# Tuning an antibody Fv against a helical face of a histidine kinase

The target is a histidine kinase from Verrucomicrobiota, or possibly just one domain of it. The site is a mostly helical surface where hydrophobic side chains sit among lysines and glutamates, and the binder is an antibody Fv.

Target sequence: MEKKEAIDQIMSHCRDIASKVTSLHQLSPKLNDPAAHGEIIKALFELTKNVEVVKKQVMKSQKRDESPEM

Starting Fv: VH: QVQLVESGGGLIQPGGSLRLSCAVSGFSSSDTAMTWVRQAPGKGLEWVSVIIFNSIINYADSVVGRFTISRDNSKNTLYLQMNSLRAEDTAVYYCASADERIKGPFYFAYWGQGTLVTVSS VL: DIQMTQSPSTLSASVGDRVTITCRASQSIGNLLAWYQQKPGKAPKLLIYDASKLQSGVPSRFSGSGSGTEFTLTISSLQPDDFATYYCQQSYSGLSATFGQGTKVDIK

In silico complex, binder last:
Amino acid sequence: MEKKEAIDQIMSHCRDIASKVTSLHQLSPKLNDPAAHGEIIKALFELTKNVEVVKKQVMKSQKRDESPEM
Amino acid sequence: QVQLVESGGGLIQPGGSLRLSCAVSGFSSSDTAMTWVRQAPGKGLEWVSVIIFNSIINYADSVVGRFTISRDNSKNTLYLQMNSLRAEDTAVYYCASADERIKGPFYFAYWGQGTLVTVSS
Amino acid sequence: DIQMTQSPSTLSASVGDRVTITCRASQSIGNLLAWYQQKPGKAPKLLIYDASKLQSGVPSRFSGSGSGTEFTLTISSLQPDDFATYYCQQSYSGLSATFGQGTKVDIK
Repeated sequence: MEKKEAIDQIMSHCRDIASKVTSLHQLSPKLNDPAAHGEIIKALFELTKNVEVVKKQVMKSQKRDESPEM
Repeated sequence: QVQLVESGGGLIQPGGSLRLSCAVSGFSSSDTAMTWVRQAPGKGLEWVSVIIFNSIINYADSVVGRFTISRDNSKNTLYLQMNSLRAEDTAVYYCASADERIKGPFYFAYWGQGTLVTVSS
Repeated sequence: DIQMTQSPSTLSASVGDRVTITCRASQSIGNLLAWYQQKPGKAPKLLIYDASKLQSGVPSRFSGSGSGTEFTLTISSLQPDDFATYYCQQSYSGLSATFGQGTKVDIK
């Protein structure tokens, strides 16, 4: 597998995770438990933050290949 | 020092388009939730859109399909592309952000001073 | 959709008065509520988050209480700087926000 293809697949999986996080936000209120829901949306925010970290590292790795400094 | 500065407002005819910008300084806009909130003249606050990091986007029902929130991380700038504008979109548009020190659900700790959009024949 | 209803819509008060503003949610939102102050021509300012936690830089005369569906903002001794419109906002939805319609505090 080429690096470019791996990057594309990682970014695709990150989008899928974000889609599932959105779905979890929609489902969590249906628990009818405001305390649990509050903790769940806090956890979902942190999960989304960590997806962003993954995306940033992939983009940083791609930028190193494109550097004109060489 | 945190600062948010909106621009791009103006007078536009119904059906027209505008792009609003929000220049962010003092923090990275991709490290938190960013939002647009609008206020029609003499009216209350209305949430418009949110982008959470670069991953999750949501819109108010009144603007979905017409407005697009986006971000240019290299310029640390948030955008709101507004298409098919209507008279009821007339408002001051604020960008706002969550405070990274407040964990969990987002509360809007930092605000710009707003930019006026007037949609009139 | 979660509706936020404030009362009163307007109140008149004098400097030194204790002022109480109420916000009701159409369903339980736990403690996931914020209060904002807005002066004419200015952006909103966050005062209270998580129903009762004071934002940095906000005077201690402001306090918030409540949980579930009923919330209050209290100003213990009204100052000239406090004449403004106040909004509550739910953050229970996590991906959207709903504001109350506002409460204007005027000089008596």

Every structure and binding outcome here comes from prediction, and nothing has been measured. Binder residues carry HC (heavy chain) or LC (light chain), and residues without a prefix belong to the target. Numbering runs sequentially along each chain, not by an antibody scheme.

In the starting model, CDR-H1 reaches K56, CDR-H2 covers the helix from F45 to K55, and CDR-H3 rests on I41 and K42. CDR-L3 meets T22, H25, P34 and H37.

## CDR-H3 around I41 and K42

With HC A98N and HC P105I installed in CDR-H3, the Fv is predicted to be a better binder than the starting design. HC 98 makes no lasting target contact as either residue, and HC I105 only grazes I41 and K42, where the proline sits snugly. Elsewhere, LC Y92 gains packing and a hydrogen bond at P29, while HC S30 loses its bond to K56. The local contacts don't explain the gain, and neither mutation can be credited alone. Both carry forward in the running best.

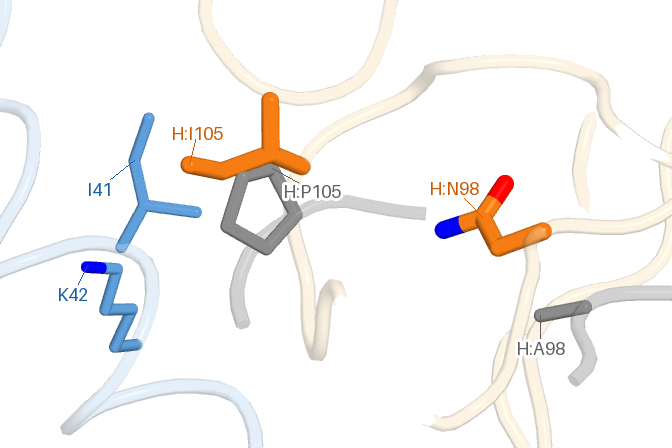
HC P105I and HC A98N with target I41 and K42, showing old side chains in gray, new ones in orange and target residues in blue. Throughout, dashed lines are the polar contacts of just the one model drawn; a bond that most other predictions lack is treated as absent in the text.

The HC G104V variant of that design gains predicted affinity. Glycine only brushes I41 and F45, whereas valine packs against I41 and K42. Its neighbors settle in too, HC E100 against F45 and HC K103 against K42 and E46. The branched side chain probably fills a gap and stiffens the loop. This becomes the running best.

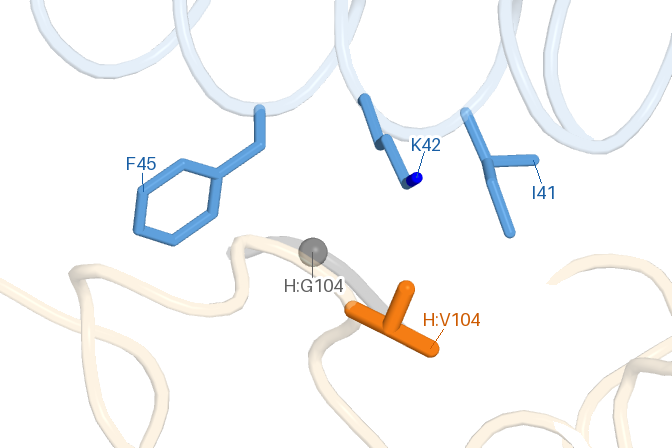
HC G104V with target I41, K42 and F45.

If HC K103E and LC L32T are introduced, binding is expected to weaken sharply. HC K103 lies across K42, F45 and E46 and forms a salt bridge with E46. Glutamate pairs with K42 instead but gives up that packing, and the bridges from HC D31 to K56 and HC E100 to K49 disappear. In CDR-L1, threonine loses the leucine's contact with G38 and I41. The new charge pair apparently cannot cover these losses, and both mutations are dropped.

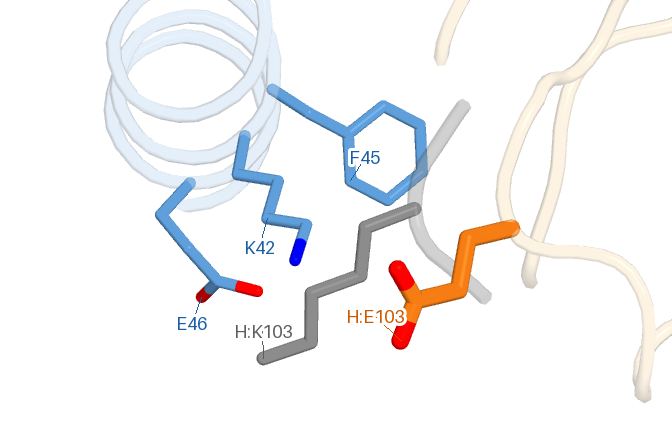
HC K103E with target K42, F45 and E46.

## The heavy-chain loops along K42 to K56

With HC S28T, HC D31Y and HC I105P installed, the Fv is modelled as a superior binder. In CDR-H1, HC Y31 replaces the aspartate's salt bridge to K56 with a hydrogen bond, while HC 28 stays off the target. The restored HC P105 leans on F45, as the isoleucine does in the preceding design. CDR-H2 gains hydrogen bonds from HC N54 and HC S55 to K55, plus packing of HC I56 on T48, although HC S55 lets go of E52. Better seating of that loop may be the benefit, but the responsible mutation is unclear. All three join the running best.

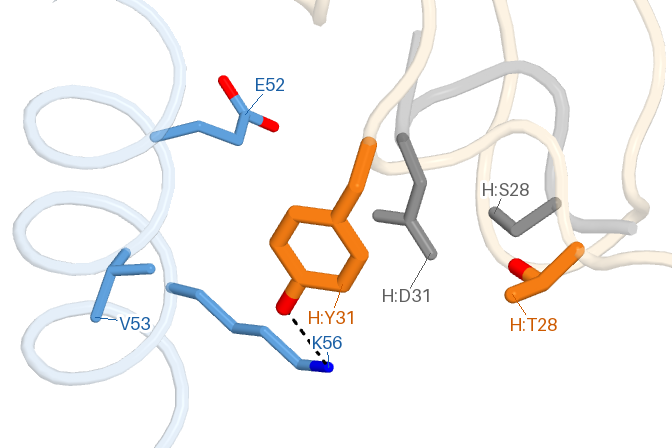
HC D31Y and HC S28T with target E52, V53 and K56.

The variant combining HC F53N, HC P105M and LC S28G loses a great deal of predicted affinity. The HC F53 ring in CDR-H2 spans F45, T48, K49 and E52, while asparagine reaches only E52, and the neighboring hydrogen bonds to K55 go. Methionine adds contact with T48, and LC 28 loses only a faint touch on P34. Removing the broad aromatic surface is the likeliest cause, though it is not tested alone. The running best stands.

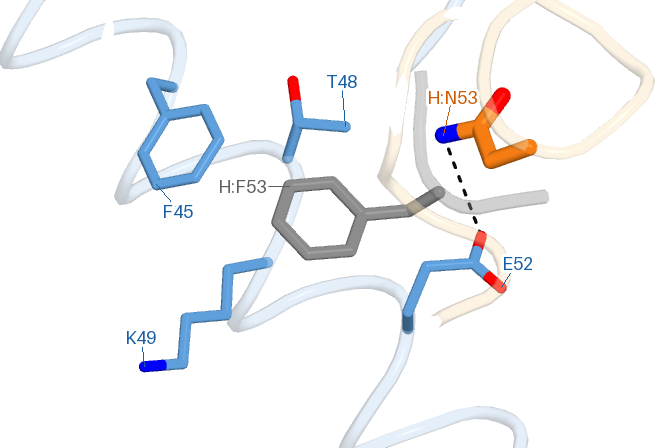
HC F53N with target F45, T48, K49 and E52.

If HC K103V is introduced by itself, modelled binding becomes far weaker. Valine still touches F45 but loses K42 and E46, salt bridge included, and HC E100 also comes off F45. This isolates the position and suggests that lysine does double duty, with its long stem packing across the helix and its charged tip meeting E46. The lysine stays.

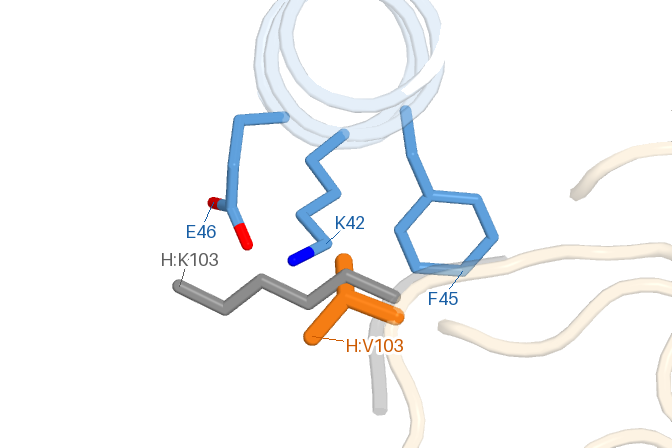
HC K103V with target K42, F45 and E46.

With HC I52Y and HC I56Y in CDR-H2, the Fv is predicted to be a far inferior binder. Both isoleucines sit against T48, and HC I56 also touches V21. The tyrosines land on H25 and T22 respectively, and the loop loses hydrogen bonds to E52 and K55. The rings seem too bulky for the original seat, so the pose shifts. Neither is kept.

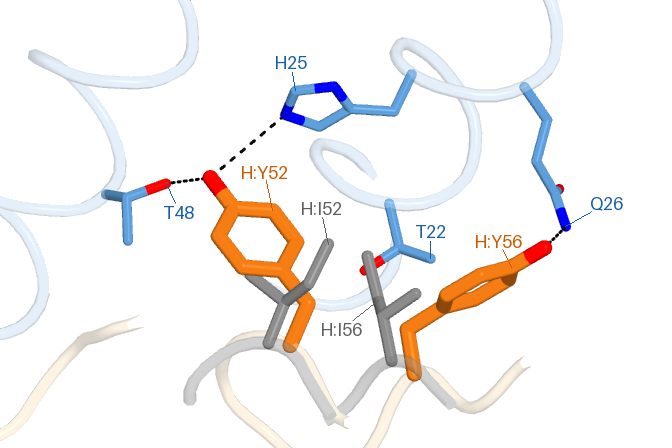
HC I56Y and HC I52Y with target T22, H25, Q26 and T48, with the old binder overlaid on the new pose.

The HC S55K, HC K103P and LC S28G variant suffers a large loss of computed affinity. The new lysine at HC 55 turns toward A18, abandoning the serine's hydrogen bond to target K55, perhaps because like charges repel. HC P103 keeps contact with K42 and F45 but has no charge to offer E46. LC G28 again gives up very little. Either heavy-chain mutation could account for the drop, and the set is discarded.

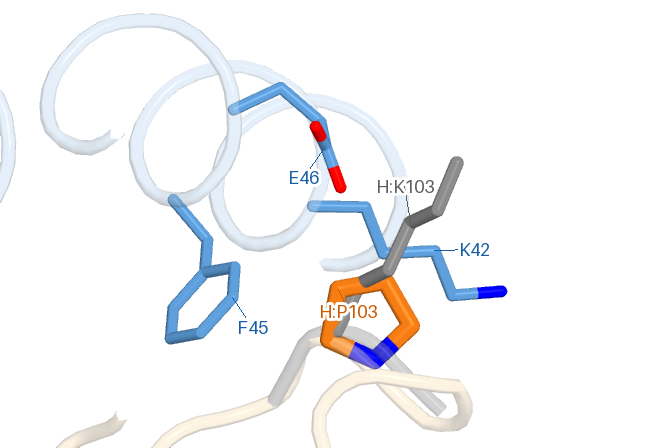
HC K103P with target K42, F45 and E46.

If HC E100R, HC K103R and LC Y92I go in together, binding is predicted to weaken greatly. HC R103 preserves the lysine's packing and its bridge to E46, but brings positive charge close to K42. HC R100 stays on F45 and loses the bridge to K49. In CDR-L3, isoleucine gives up the tyrosine's contact with P34 and its hydrogen bond to the P29 backbone. Keeping the E46 pairing is evidently not enough in this combination, and the running best is unchanged.

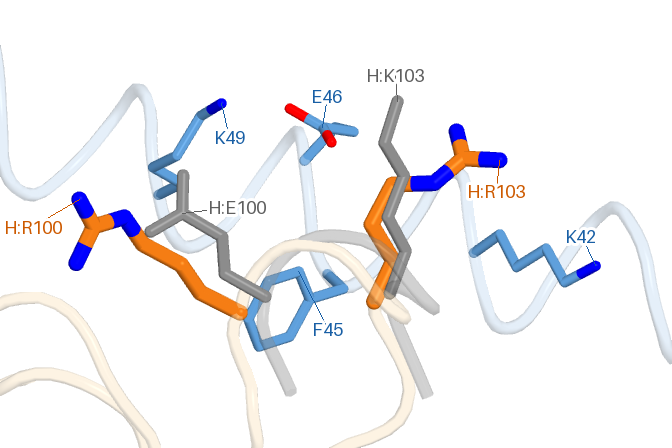
HC K103R and HC E100R with target K42, F45, E46 and K49.

## CDR-H2 beside T48

With HC I52T alone, the Fv is expected to be a much poorer binder. Isoleucine rests on T48, but the threonine variant cannot be placed reliably on the target, so there are no new contacts to interpret. Taken with the tyrosine variant, this suggests a preference for a medium-sized aliphatic side chain. HC I52 is retained.

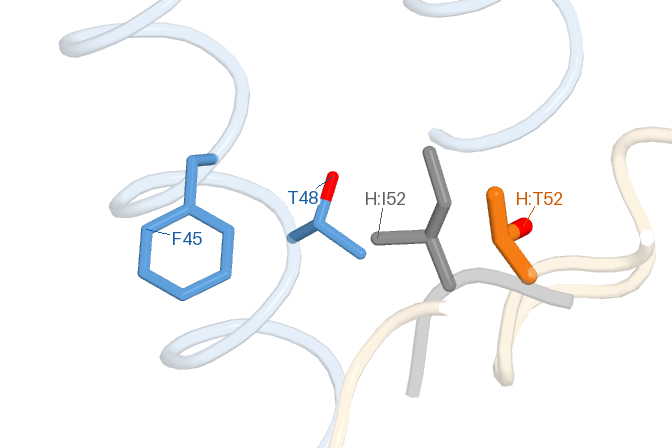
HC I52T with target F45 and T48.

The HC Y31W, HC S55V and LC G94W variant loses predicted affinity. HC V55 nestles against A18, T48, V51 and E52, and LC W94 hydrogen-bonds to H25 while reaching I41 and F45. However, HC 31 loses its bond to K56, HC 55 loses its bond to K55, and the HC E100 bridge to K49 breaks. The added hydrophobic contact seems not to repay the lost polar partners of these lysines, so none of this carries forward.

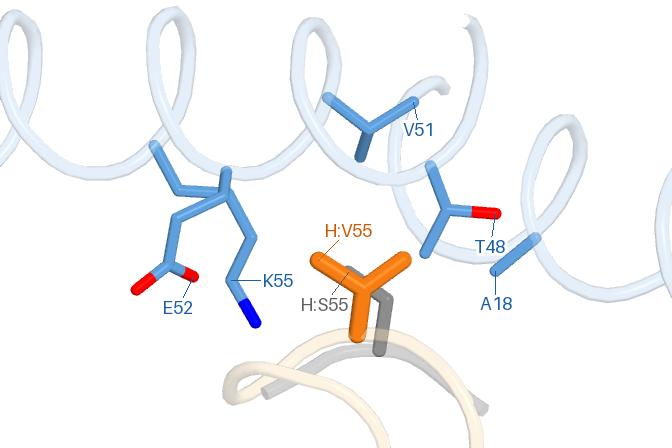
HC S55V with target A18, T48, V51, E52 and K55.

## CDR-H3 and the light-chain loops

If HC V104I and LC L95I are introduced, computed binding weakens. HC I104 touches I41 and K42 just as valine does. LC I95 keeps H25 but trades T22 for Q26, and LC Y92 loses its hydrogen bond to P29. The visible changes point toward CDR-L3, although crowding at HC 104 cannot be excluded. Both mutations are left out.

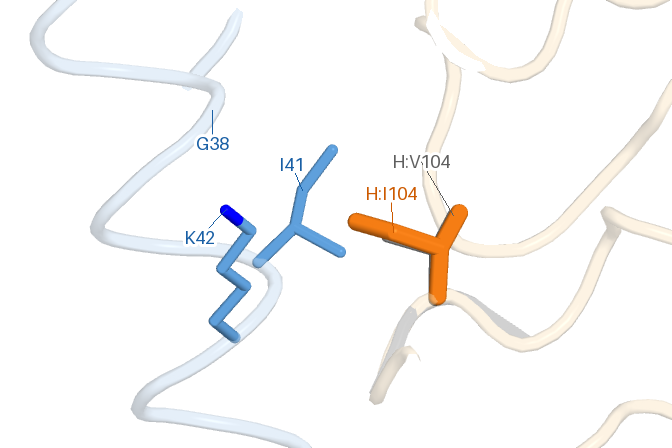
HC V104I with target G38, I41 and K42.

With HC E100V, HC K103H and LC G94M installed, the Fv is modelled as a far worse binder. Neither new CDR-H3 residue holds a steady contact, which removes their packing on F45 and the bridges to K49 and E46. CDR-H2 loses its bonds to K55 as well. LC M94 gains contact with H25, apparently too little to compensate, and the running best stays.

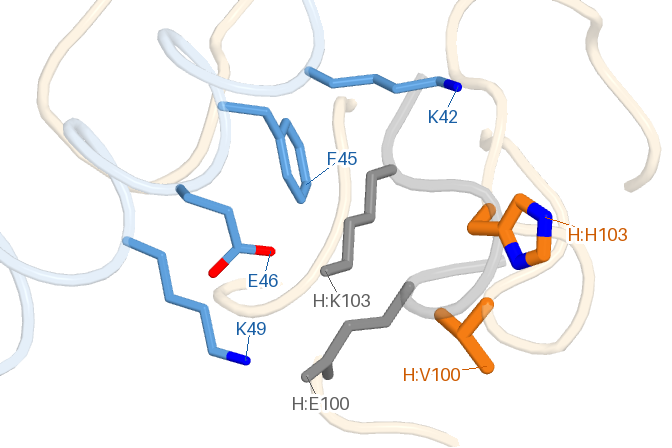
HC K103H and HC E100V with target K42, F45, E46 and K49.

The HC K103W and LC G30V variant shows a steep fall in predicted affinity. Despite its size, tryptophan contacts only K42, leaving F45 and E46. LC V30 sits more firmly on P34 than glycine does, but at the other end of the site HC N54 loses its backbone hydrogen bonds. Bulk appears to be no substitute for lysine's shape and charge, and the pair is dropped.

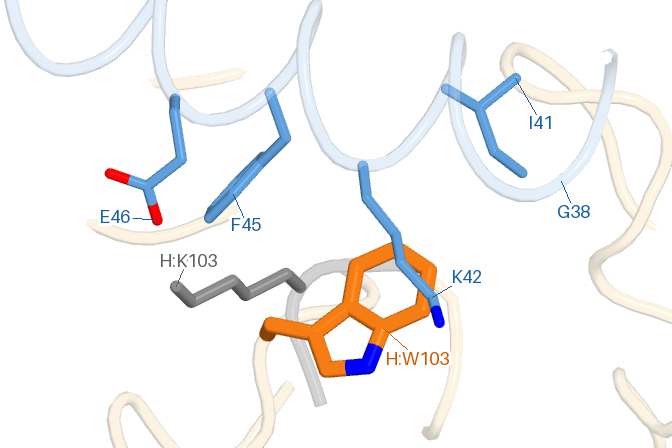
HC K103W with target G38, I41, K42, F45 and E46.

## The CDR-H2 and CDR-L3 flanks

If HC N54W and LC Y92F are introduced, binding is expected to weaken. HC W54 leans on E52 in place of the backbone hydrogen bonds to E52 and K55. LC F92 keeps the ring's contacts with P29, P34 and H37, but lacks the hydroxyl that bonds to the P29 backbone. Both mutations remove hydrogen bonds, so either may contribute, and neither is adopted.

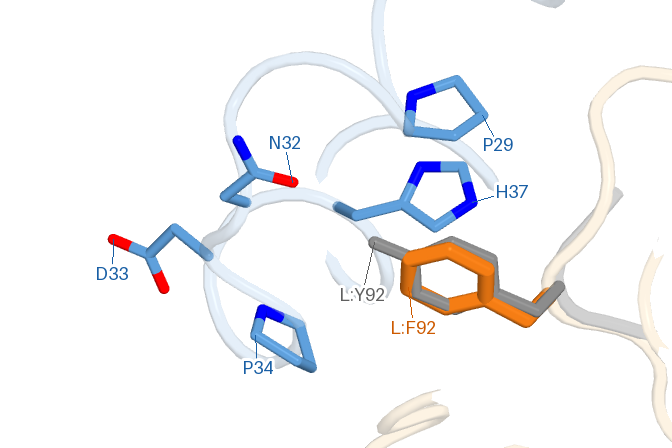
LC Y92F with target P29, N32, D33, P34 and H37.

With HC I56S installed, the Fv is predicted to be an inferior binder. Serine finds a hydrogen bond to T22 but gives up packing on V21 and T48, and HC N54 and HC S55 lose their bonds to K55. Since the tyrosine variant also loses these contacts, isoleucine probably has the size and shape to keep CDR-H2 seated. It stays in place.

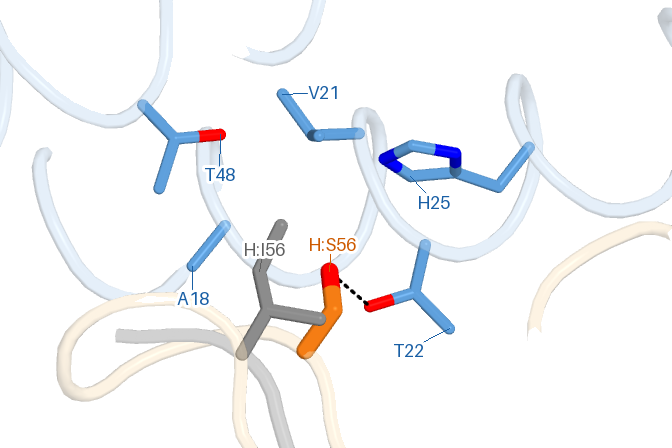
HC I56S with target A18, V21, T22, H25 and T48.

## The whole interface

The best design overall carries HC S28T, HC D31Y, HC A98N and HC G104V, with proline restored at HC 105 and the light chain unchanged. It is predicted to bind far better than the start, and its interface is modelled with confidence.

Final Fv: VH: QVQLVESGGGLIQPGGSLRLSCAVSGFTSSYTAMTWVRQAPGKGLEWVSVIIFNSIINYADSVVGRFTISRDNSKNTLYLQMNSLRAEDTAVYYCASNDERIKVPFYFAYWGQGTLVTVSS VL: DIQMTQSPSTLSASVGDRVTITCRASQSIGNLLAWYQQKPGKAPKLLIYDASKLQSGVPSRFSGSGSGTEFTLTISSLQPDDFATYYCQQSYSGLSATFGQGTKVDIK

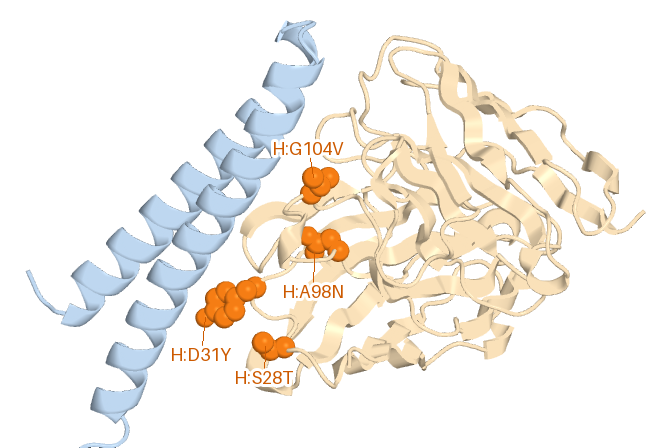
The final complex, with the target in pale blue, the binder in pale orange and side chains that differ from the start as orange spheres.

At the center of the site, the predictions favor close packing bordered by matched charges. That means valine at HC 104 against I41 and K42, the only gain traced to a single mutation, and lysine at HC 103 reaching across to E46. They also favor isoleucines at HC 52 and HC 56 beside T48. Combined variants give less direct support for an aromatic ring at HC 53 over F45 and an acid at HC 100 facing K49.

Toward the edges, the favored designs keep hydrogen bonds from HC Y31 to K56, from HC N54 and HC S55 to the E52 and K55 patch, and from LC Y92 to P29, with LC L95 resting on T22 and H25. The models argue against replacing HC K103, making the CDR-H2 isoleucines polar or bulky, and adding hydrophobic contact at the expense of existing salt bridges and hydrogen bonds.